The binder, an antibody Fv, covered a helical face of a stress-response A/B barrel domain-containing protein from Spizellomyces, along with a proline-rich loop and a neighbouring patch of strand.

Target sequence: MTVTHIVLFKVKPDIPPQQLAEFDTQVRSLKQVPGVQKLSFGPTFKTDRARGYTHALVVELPNQQALNDYAANEHHVTVIKNHIRPAVMEDGILAMDIEQ

Starting design: VH: EVQLQQSGPELVQPGASVKISCKTSGYTFTWNVIHWVKQSHGKSLEWIGGILSASGRTSYKQSFKDKATLTVDKSSSTAYMELNSLTSEDSAVYYCATIPFRYWGQGTLVTVSA VL: DILLTQSPAILSVSPGERVSFSCRASQSDGNSRHWFQQRINGSPRLLIEYITELASGIPSRFSGSGSGTDFTLTINSVESEDIADYYCQQLTKTPTTFGSGTKLEIK

The predicted pose of the binder on its target:
């Protein structure tokens, strides 16, 4: 069963443009992690019901083991530490995972 | 479809200023950075700076910090770059780009007459 | 700033030949190597993102590869419409920088 990994971000409102560009680039680079079948990322174009979340990441993976491997991957861990955490607000990450 | 439409060519005198527009459509203007890029005739591309439309906050390459001023008008989904104190070295084609460089404007030729 | 050096400055090949464009970074900078085509009087057109990812609408004869400091754009079988300048870009470190460019000529 394929896994859809969904992550919503509350990007800091006054993020410097260069930091936002690095965040965007690095999140999109997660498509290079082994097992990723598809990666979609970008800002929401509708904000009324977004509850303050600004960006969504959607990752398609072949199974739950691939999700575990993705989570532990060195590139993924580095992106979280160096690019995601500094760019998002405190408690600004919401994640969920579904199977199809 | 994402589109960036730039203002037309400019022929200007040394010492003058010019303001180039980049009207955007087909995407969320607020959270994407609009980047500006210079290309002198027969030369490579050089990043000038970027502006986040959500906040109006700017970042500049150091060499352009005193040359270029980036602004946005959210109501018209338009980004602007003003170049001041023009010299012949500023003669170039200027592009806007976004997401982050997937979509480009058609370019604006600026010619600074000697 | 990260310097991107493209070599050679000019590639001249016959239609149907395989051609490769070199982009060398002054330091290892990760996974953000993008490639652009620019035809005469045209805007840059994105070909490849993140070293290997073909952009939407780009023919499959284009591909990207590389790691560390050495990156390559390849056209499997060159067509006449591929006459253009080609640029690499890095987005890993600010300021983003572009390579010096390689001109493709068709004999």
């Amino acid at each position: 069963m394929t896994v859809t990994h969904i992550v919503l971000f509350k990007v800091k409102p006054d993020i410097p443009p260069q930091q936002l560009a690095e965040f965007d680039t690095q999140v999109r680079s997660l498509k290079q992690v082994p097992g990723v079948q598809k990666l979609s990322f970008g800002p929401t174009f509708k904000t009324d019901r977004a509850r303050g979340y600004t960006h969504a990441l959607v990752v398609e993976l072949p199974n739950q083991q691939a999700l575990n491997d993705y989570a532990a991957n060195e590139h993924h861990v580095t992106v979280i530490k160096n690019h995601i955490r500094p760019a998002v607000m405190e408690d600004g990450i919401l994640a969920m995972d579904i199977e199809q | 479809e994402v589109q960036l439409q730039q203002s037309g060519p400019e022929l200007v005198q040394p010492g003058a200023s010019v303001k180039i527009s980049c009207k955007t459509s087909g995407y969320t203007f607020t959270w994407n950075v609009i980047h500006w890029v210079k290309q002198s005739h027969g030369k490579s591309l050089e990043w000038i700076g970027g502006i986040l439309s959500a906040s109006g906050r700017t970042s500049y390459k150091q060499s352009f910090k005193d040359k270029a001023t980036l602004t946005v008008d959210k109501s018209s989904s338009t980004a602007y770059m003003e170049l001041n104190s023009l010299t012949s070295e500023d003669s170039a084609v200027y592009y806007c780009a976004t997401i982050p460089f997937r979509y480009w404007g058609q370019g604006t030729l600026v010619t600074v007459s000697a | 700033d990260i310097l991107l050096t493209q070599s050679p400055a000019i590639l001249s090949v016959s239609p149907g030949e395989r051609v490769s464009f070199s982009c060398r970074a002054s330091q290892s900078d990760g996974n953000s190597r993008h490639w652009f085509q620019q035809r005469i009087n045209g805007s840059p057109r994105l070909l490849i993102e993140y070293i290997t990812e073909l952009a939407s609408g780009i023919p499959s004869r284009f591909s990207g590869s590389g790691s560390g400091t050495d990156f390559t754009l390849t056209i499997n079988s060159v067509e006449s419409e591929d006459i253009a300048d080609y640029y690499c870009q890095q987005l890993t470190k600010t300021p983003t920088t572009f390579g010096s460019g390689t001109k493709l000529e068709i004999k």

All structures and outcomes here were computed, with no affinity measurements behind them. Numbering runs sequentially along each chain rather than following an antibody scheme.

At the start, heavy-chain Trp31 lay against target Val11, Pro43, Thr54 and His55, while heavy-chain Val33 and Leu52 covered target Pro17 and Leu20. The light chain followed the helical face from target Gln18 to Gln32.

## Candidate 1

With light-chain Asn31Phe and Thr52Asp, predicted binding was stronger than for the starting design. Phe31 traded a hydrogen bond to target His75 for broader packing across Gln26, Ser29 and His75. Asp52 formed a salt bridge with target Lys31, where threonine had only grazed Gln32. Either could have helped, and both entered the current lead.

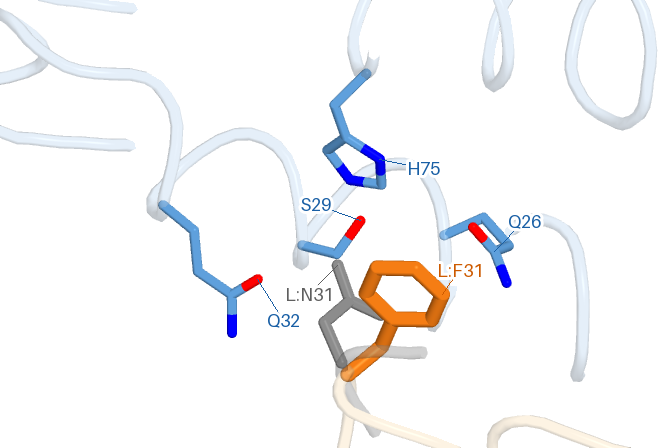
Light-chain Asn31Phe beside target Gln26, Ser29, Gln32 and His75, with the old side chain gray, the new one orange and target residues blue. These views use one predicted model apiece and draw its polar contacts as dashes; the text counts only contacts that most of the models share.

## Candidate 2

Heavy-chain Gly50Leu, Leu52Asp and Ser55Val severely compromised predicted affinity. No reliable pose emerged, so any explanation is tentative. Leu52 had rested on target Leu20, an unwelcoming neighbour for a charge, and added bulk at position 50 may have crowded target Pro17.

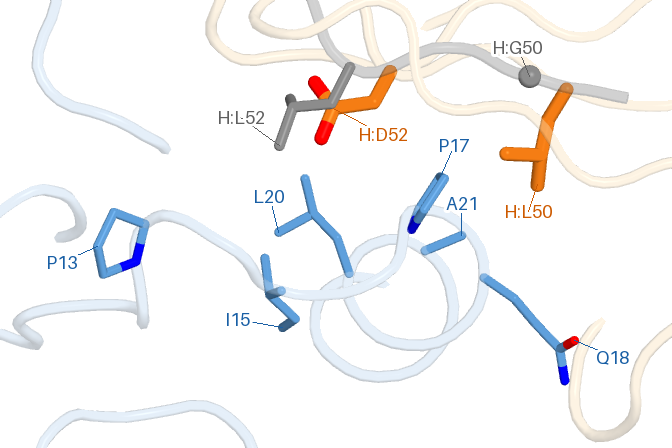
Heavy-chain Leu52Asp and Gly50Leu near target Pro17, Leu20 and Ala21.

## Candidate 3

Heavy-chain Ser55Asn and Ile99Gln left modelled affinity higher. Ser55 had scarcely reached target Pro13, whereas Asn55 hydrogen-bonded to the backbone of Pro13 and Ile15. Ile99 had lacked a stable partner, but Gln99 bonded to target Asp24, Thr25 and the Ala21 backbone. Amides can both donate and accept hydrogen bonds, which probably suited these sites. Both replacements were kept.

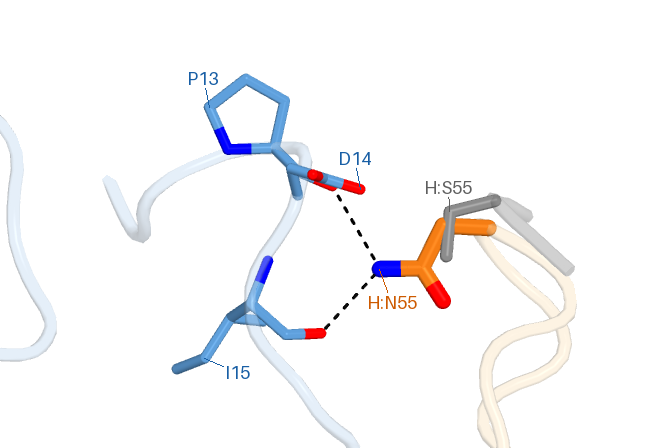
Heavy-chain Ser55Asn beside target Pro13, Asp14 and Ile15.

## Candidate 4

Heavy-chain Leu52Met with light-chain Phe31Asn and Thr94Ser sharply reduced predicted affinity. Met52 held target Leu20 but lost Pro17. Asn31 hydrogen-bonded to target Gln32 and His75 but gave up the ring's packing on Ser29 and His75, and Ser94 still reached target Gln18 and Glu22. The salt bridge to target Lys31 also vanished. The new hydrogen bonds apparently could not offset these losses.

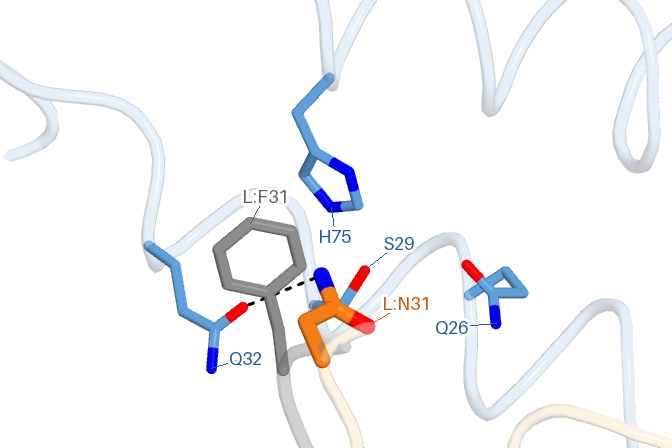
Light-chain Phe31Asn near target Gln26, Ser29, Gln32 and His75.

## Candidate 5

For heavy-chain Trp31Glu with light-chain Thr92Val, computed binding fell far below the current lead's. The complex could not be placed with confidence. Trp31 had covered target Val11, Pro13, Thr54 and His55, while Thr92 had been peripheral, so exchanging the large ring for a charge was the likelier cause.

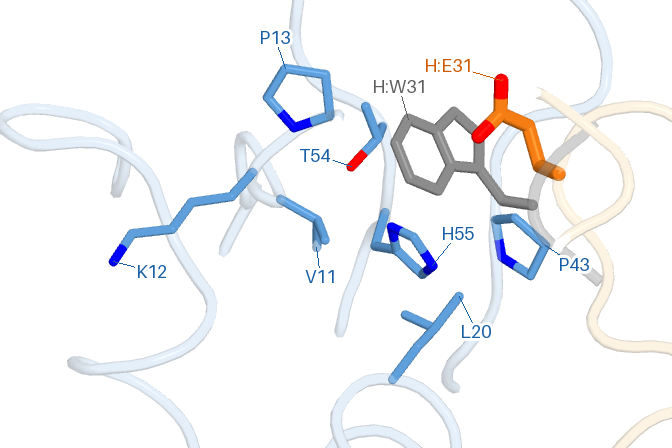
Heavy-chain Trp31Glu near target Val11, Pro13, Thr54 and His55.

## Candidate 6

Introduced together, heavy-chain Asn55Tyr and light-chain Phe31Ser badly compromised expected affinity. Tyr55 leaned on target Pro13 but lost both hydrogen bonds to the loop's backbone. Ser31 kept only a main-chain bond to target Gln32, surrendering the ring's packing. Both losses plausibly mattered.

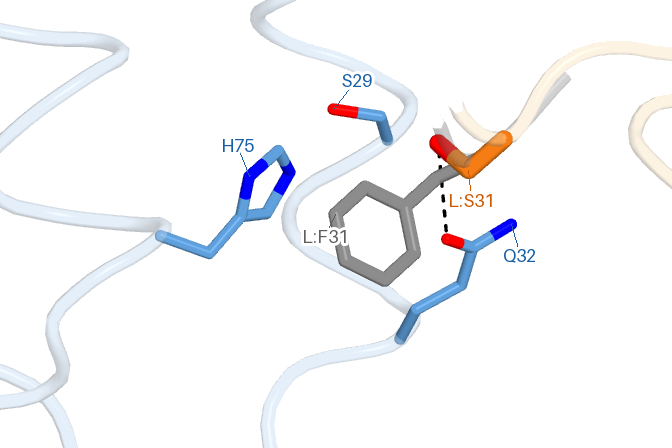
Light-chain Phe31Ser near target Ser29, Gln32 and His75.

## Candidate 7

Heavy-chain Thr58Val with light-chain Ser32Gln and Leu91Phe left predicted affinity lower. Position 58 remained marginal to target Pro17. Gln32 and Phe91 of the light chain both pressed on target Thr25, but position 91 lost its main-chain hydrogen bond there, and the salt bridge to target Lys31 disappeared. Enlarging both residues at once may have crowded the helix.

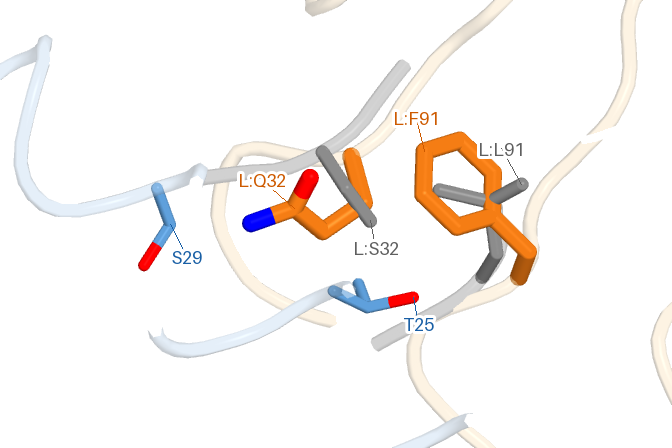
Light-chain Ser32Gln and Leu91Phe near target Thr25 and Ser29.

## Candidate 8

Heavy-chain Thr58Ser and light-chain Thr94Phe enhanced modelled affinity. Thr94 had touched target Gln18 and hydrogen-bonded to Glu22. Phe94 spread across Gln18, Ala21 and Glu22, bonding to the last through its main chain. Ser58 still only brushed target Pro17, making the ring the more plausible contributor. Both joined the current lead.

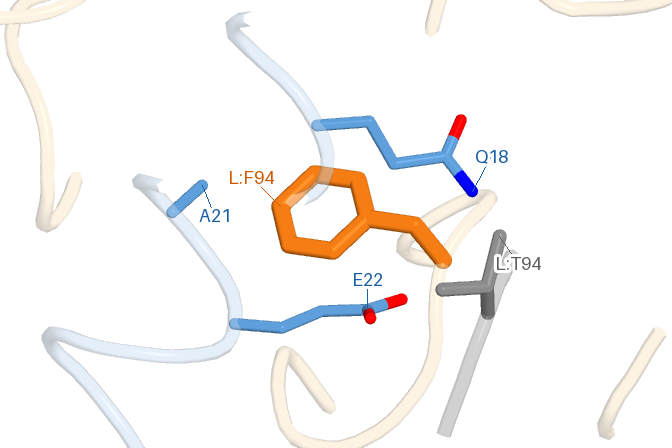
Light-chain Thr94Phe beside target Gln18, Ala21 and Glu22.

## Candidate 9

With heavy-chain Ile51Leu, Ser58Ala and Ser59Leu, predicted binding was much weaker than for the current lead. Positions 51 and 58 had little contact before or after. Leu59 still touched target Pro17 and Gln18, but had no hydroxyl to bond with the Gln18 backbone. Heavy-chain Val33 also lost target Pro17 and Leu20, suggesting a wider disturbance.

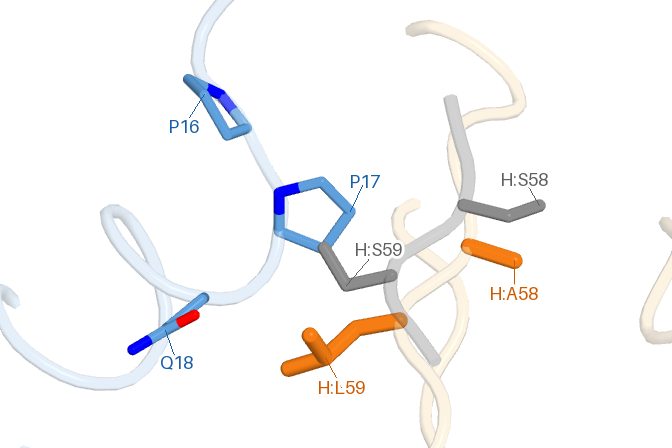
Heavy-chain Ser59Leu and Ser58Ala near target Pro16, Pro17 and Gln18.

## Candidate 10

Heavy-chain Ser59Ile and Arg102Asp gave a greatly diminished predicted affinity. Asp102 removed a positive charge near target Arg28 but found no lasting partner. Ile59, like leucine before it, forfeited the bond to the target Gln18 backbone, and light-chain positions 91 and 94 lost main-chain bonds. The recurring pattern suggested that position 59 preferred a small hydrogen-bonding residue.

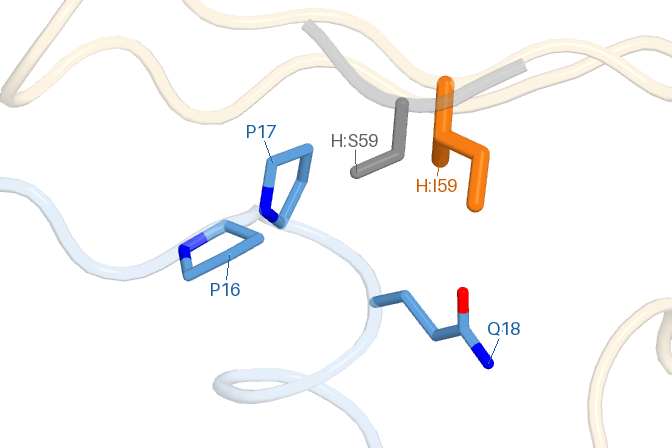
Heavy-chain Ser59Ile near target Pro16, Pro17 and Gln18.

## Candidate 11

Heavy-chain Trp31Ile and Ile51Met left computed affinity lower. Ile31 retained target Val11 and Thr54 but could not span to Pro43 and His55, while Met51 stayed at the fringe of target Pro17. Hydrophobicity alone seemed insufficient at position 31, where the tryptophan's breadth probably counted too.

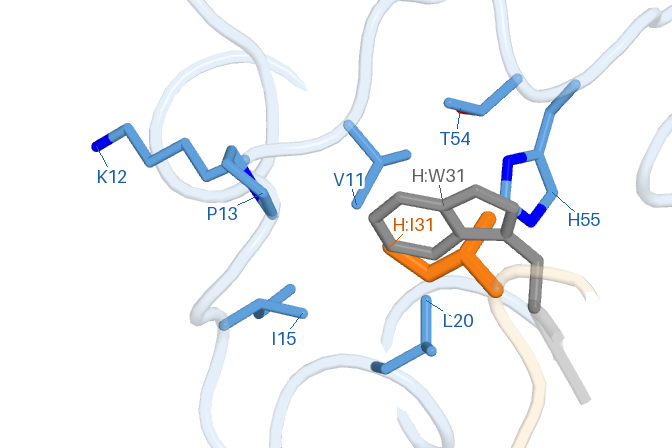
Heavy-chain Trp31Ile near target Val11, Thr54 and His55.

## Candidate 12

Heavy-chain Ile34Met with light-chain Ser32Phe and Leu91Thr enhanced predicted affinity. Where serine had just skimmed target Thr25, Phe32 covered Thr25, Gln26 and Ser29. Thr91 lost the main-chain bond to target Thr25, but its smaller size may have made room for the ring, in contrast to candidate 7. Position 34 had no consistent target contact either way. All three were carried forward.

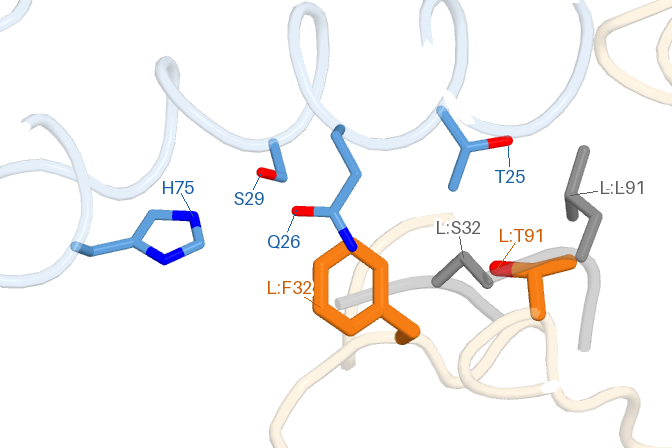
Light-chain Ser32Phe and Leu91Thr near target Thr25, Gln26, Ser29 and His75.

## Candidate 13

For heavy-chain Ser58Thr with light-chain Thr92Asn, expected binding was about level with the current lead, which stayed in place. Thr58 grazed target Pro17 as serine had, and Asn92 gained only a faint touch on target Gln26. This fitted the idea that light-chain Phe94 had driven candidate 8.

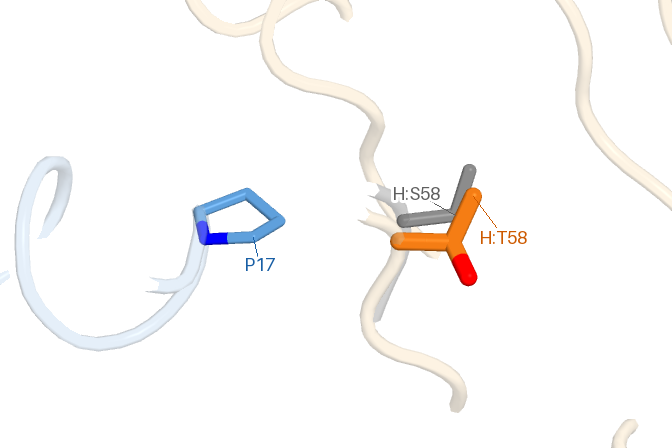
Heavy-chain Ser58Thr near target Pro17.

## Candidate 14

Heavy-chain Thr28Ser and Thr30Asp roughly conserved modelled affinity. Ser28 kept target Phe45 but let go of Pro43, and position 30 stayed clear of the target. This edge seemed tolerant of small changes, and neither replacement was adopted.

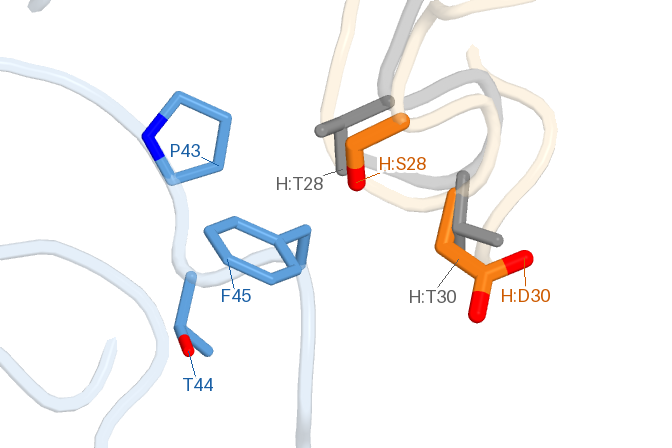
Heavy-chain Thr28Ser and Thr30Asp near target Pro43, Thr44 and Phe45.

## Candidate 15

Heavy-chain Thr28Ser and Pro100Asp left predicted affinity lower. Ser28 now merely brushed target Pro43 and Thr44. Pro100 had rested on target Arg28, whereas Asp100 lay near the like-charged target Asp24, and heavy-chain Gln99 lost its bonds to Asp24 and Thr25. Since Thr28Ser had been tolerated before, Pro100Asp was the likelier cause, perhaps through repulsion or a reshaped loop.

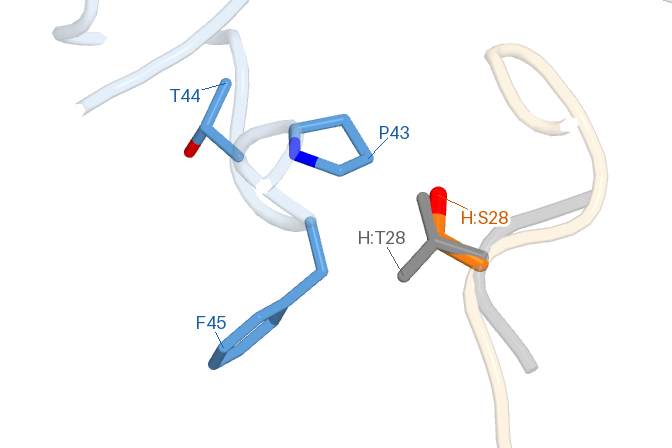
Heavy-chain Thr28Ser near target Pro43, Thr44 and Phe45.

## What the predictions favored

Candidate 12 was the best overall, with a confidently modelled interface and far stronger predicted binding than the start. It carried heavy-chain Ile34Met, Ser55Asn, Thr58Ser and Ile99Gln, plus light-chain Asn31Phe, Ser32Phe, Thr52Asp, Leu91Thr and Thr94Phe.

Final design: VH: EVQLQQSGPELVQPGASVKISCKTSGYTFTWNVMHWVKQSHGKSLEWIGGILSANGRSSYKQSFKDKATLTVDKSSSTAYMELNSLTSEDSAVYYCATQPFRYWGQGTLVTVSA VL: DILLTQSPAILSVSPGERVSFSCRASQSDGFFRHWFQQRINGSPRLLIEYIDELASGIPSRFSGSGSGTDFTLTINSVESEDIADYYCQQTTKFPTTFGSGTKLEIK

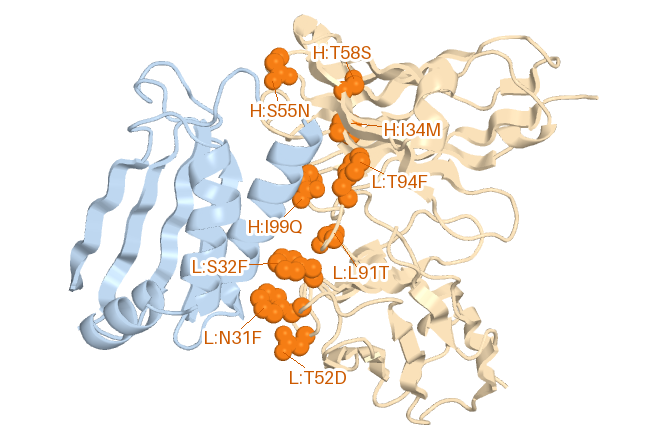
The final complex, with the target pale blue, the binder pale orange and side chains that differ from the start as orange spheres.

The predictions favored broad rings on this target: heavy-chain Trp31 over target Val11, Thr54 and His55, light-chain Phe31 and Phe32 across target Thr25 to Gln32 and His75, and light-chain Phe94 at target Gln18. Heavy-chain Val33 and Leu52 supplied nonpolar cover for target Pro17 and Leu20.

Between those patches, they favored uncharged hydrogen-bonding side chains: heavy-chain Asn55 and Ser59 for the target's exposed backbone, and Gln99 for target Asp24 and Thr25, with Pro100 beside it. Light-chain Asp52 offered a polar partner, ending up bonded to target Gln32 rather than Lys31.

Because replacements came in groups, individual effects remain inferences. Still, the models argued against acids at heavy-chain 31, 52 or 100, bulky hydrophobic residues at heavy-chain 55 or 59, shrinking position 31 on either chain, and enlarging light-chain 32 and 91 together.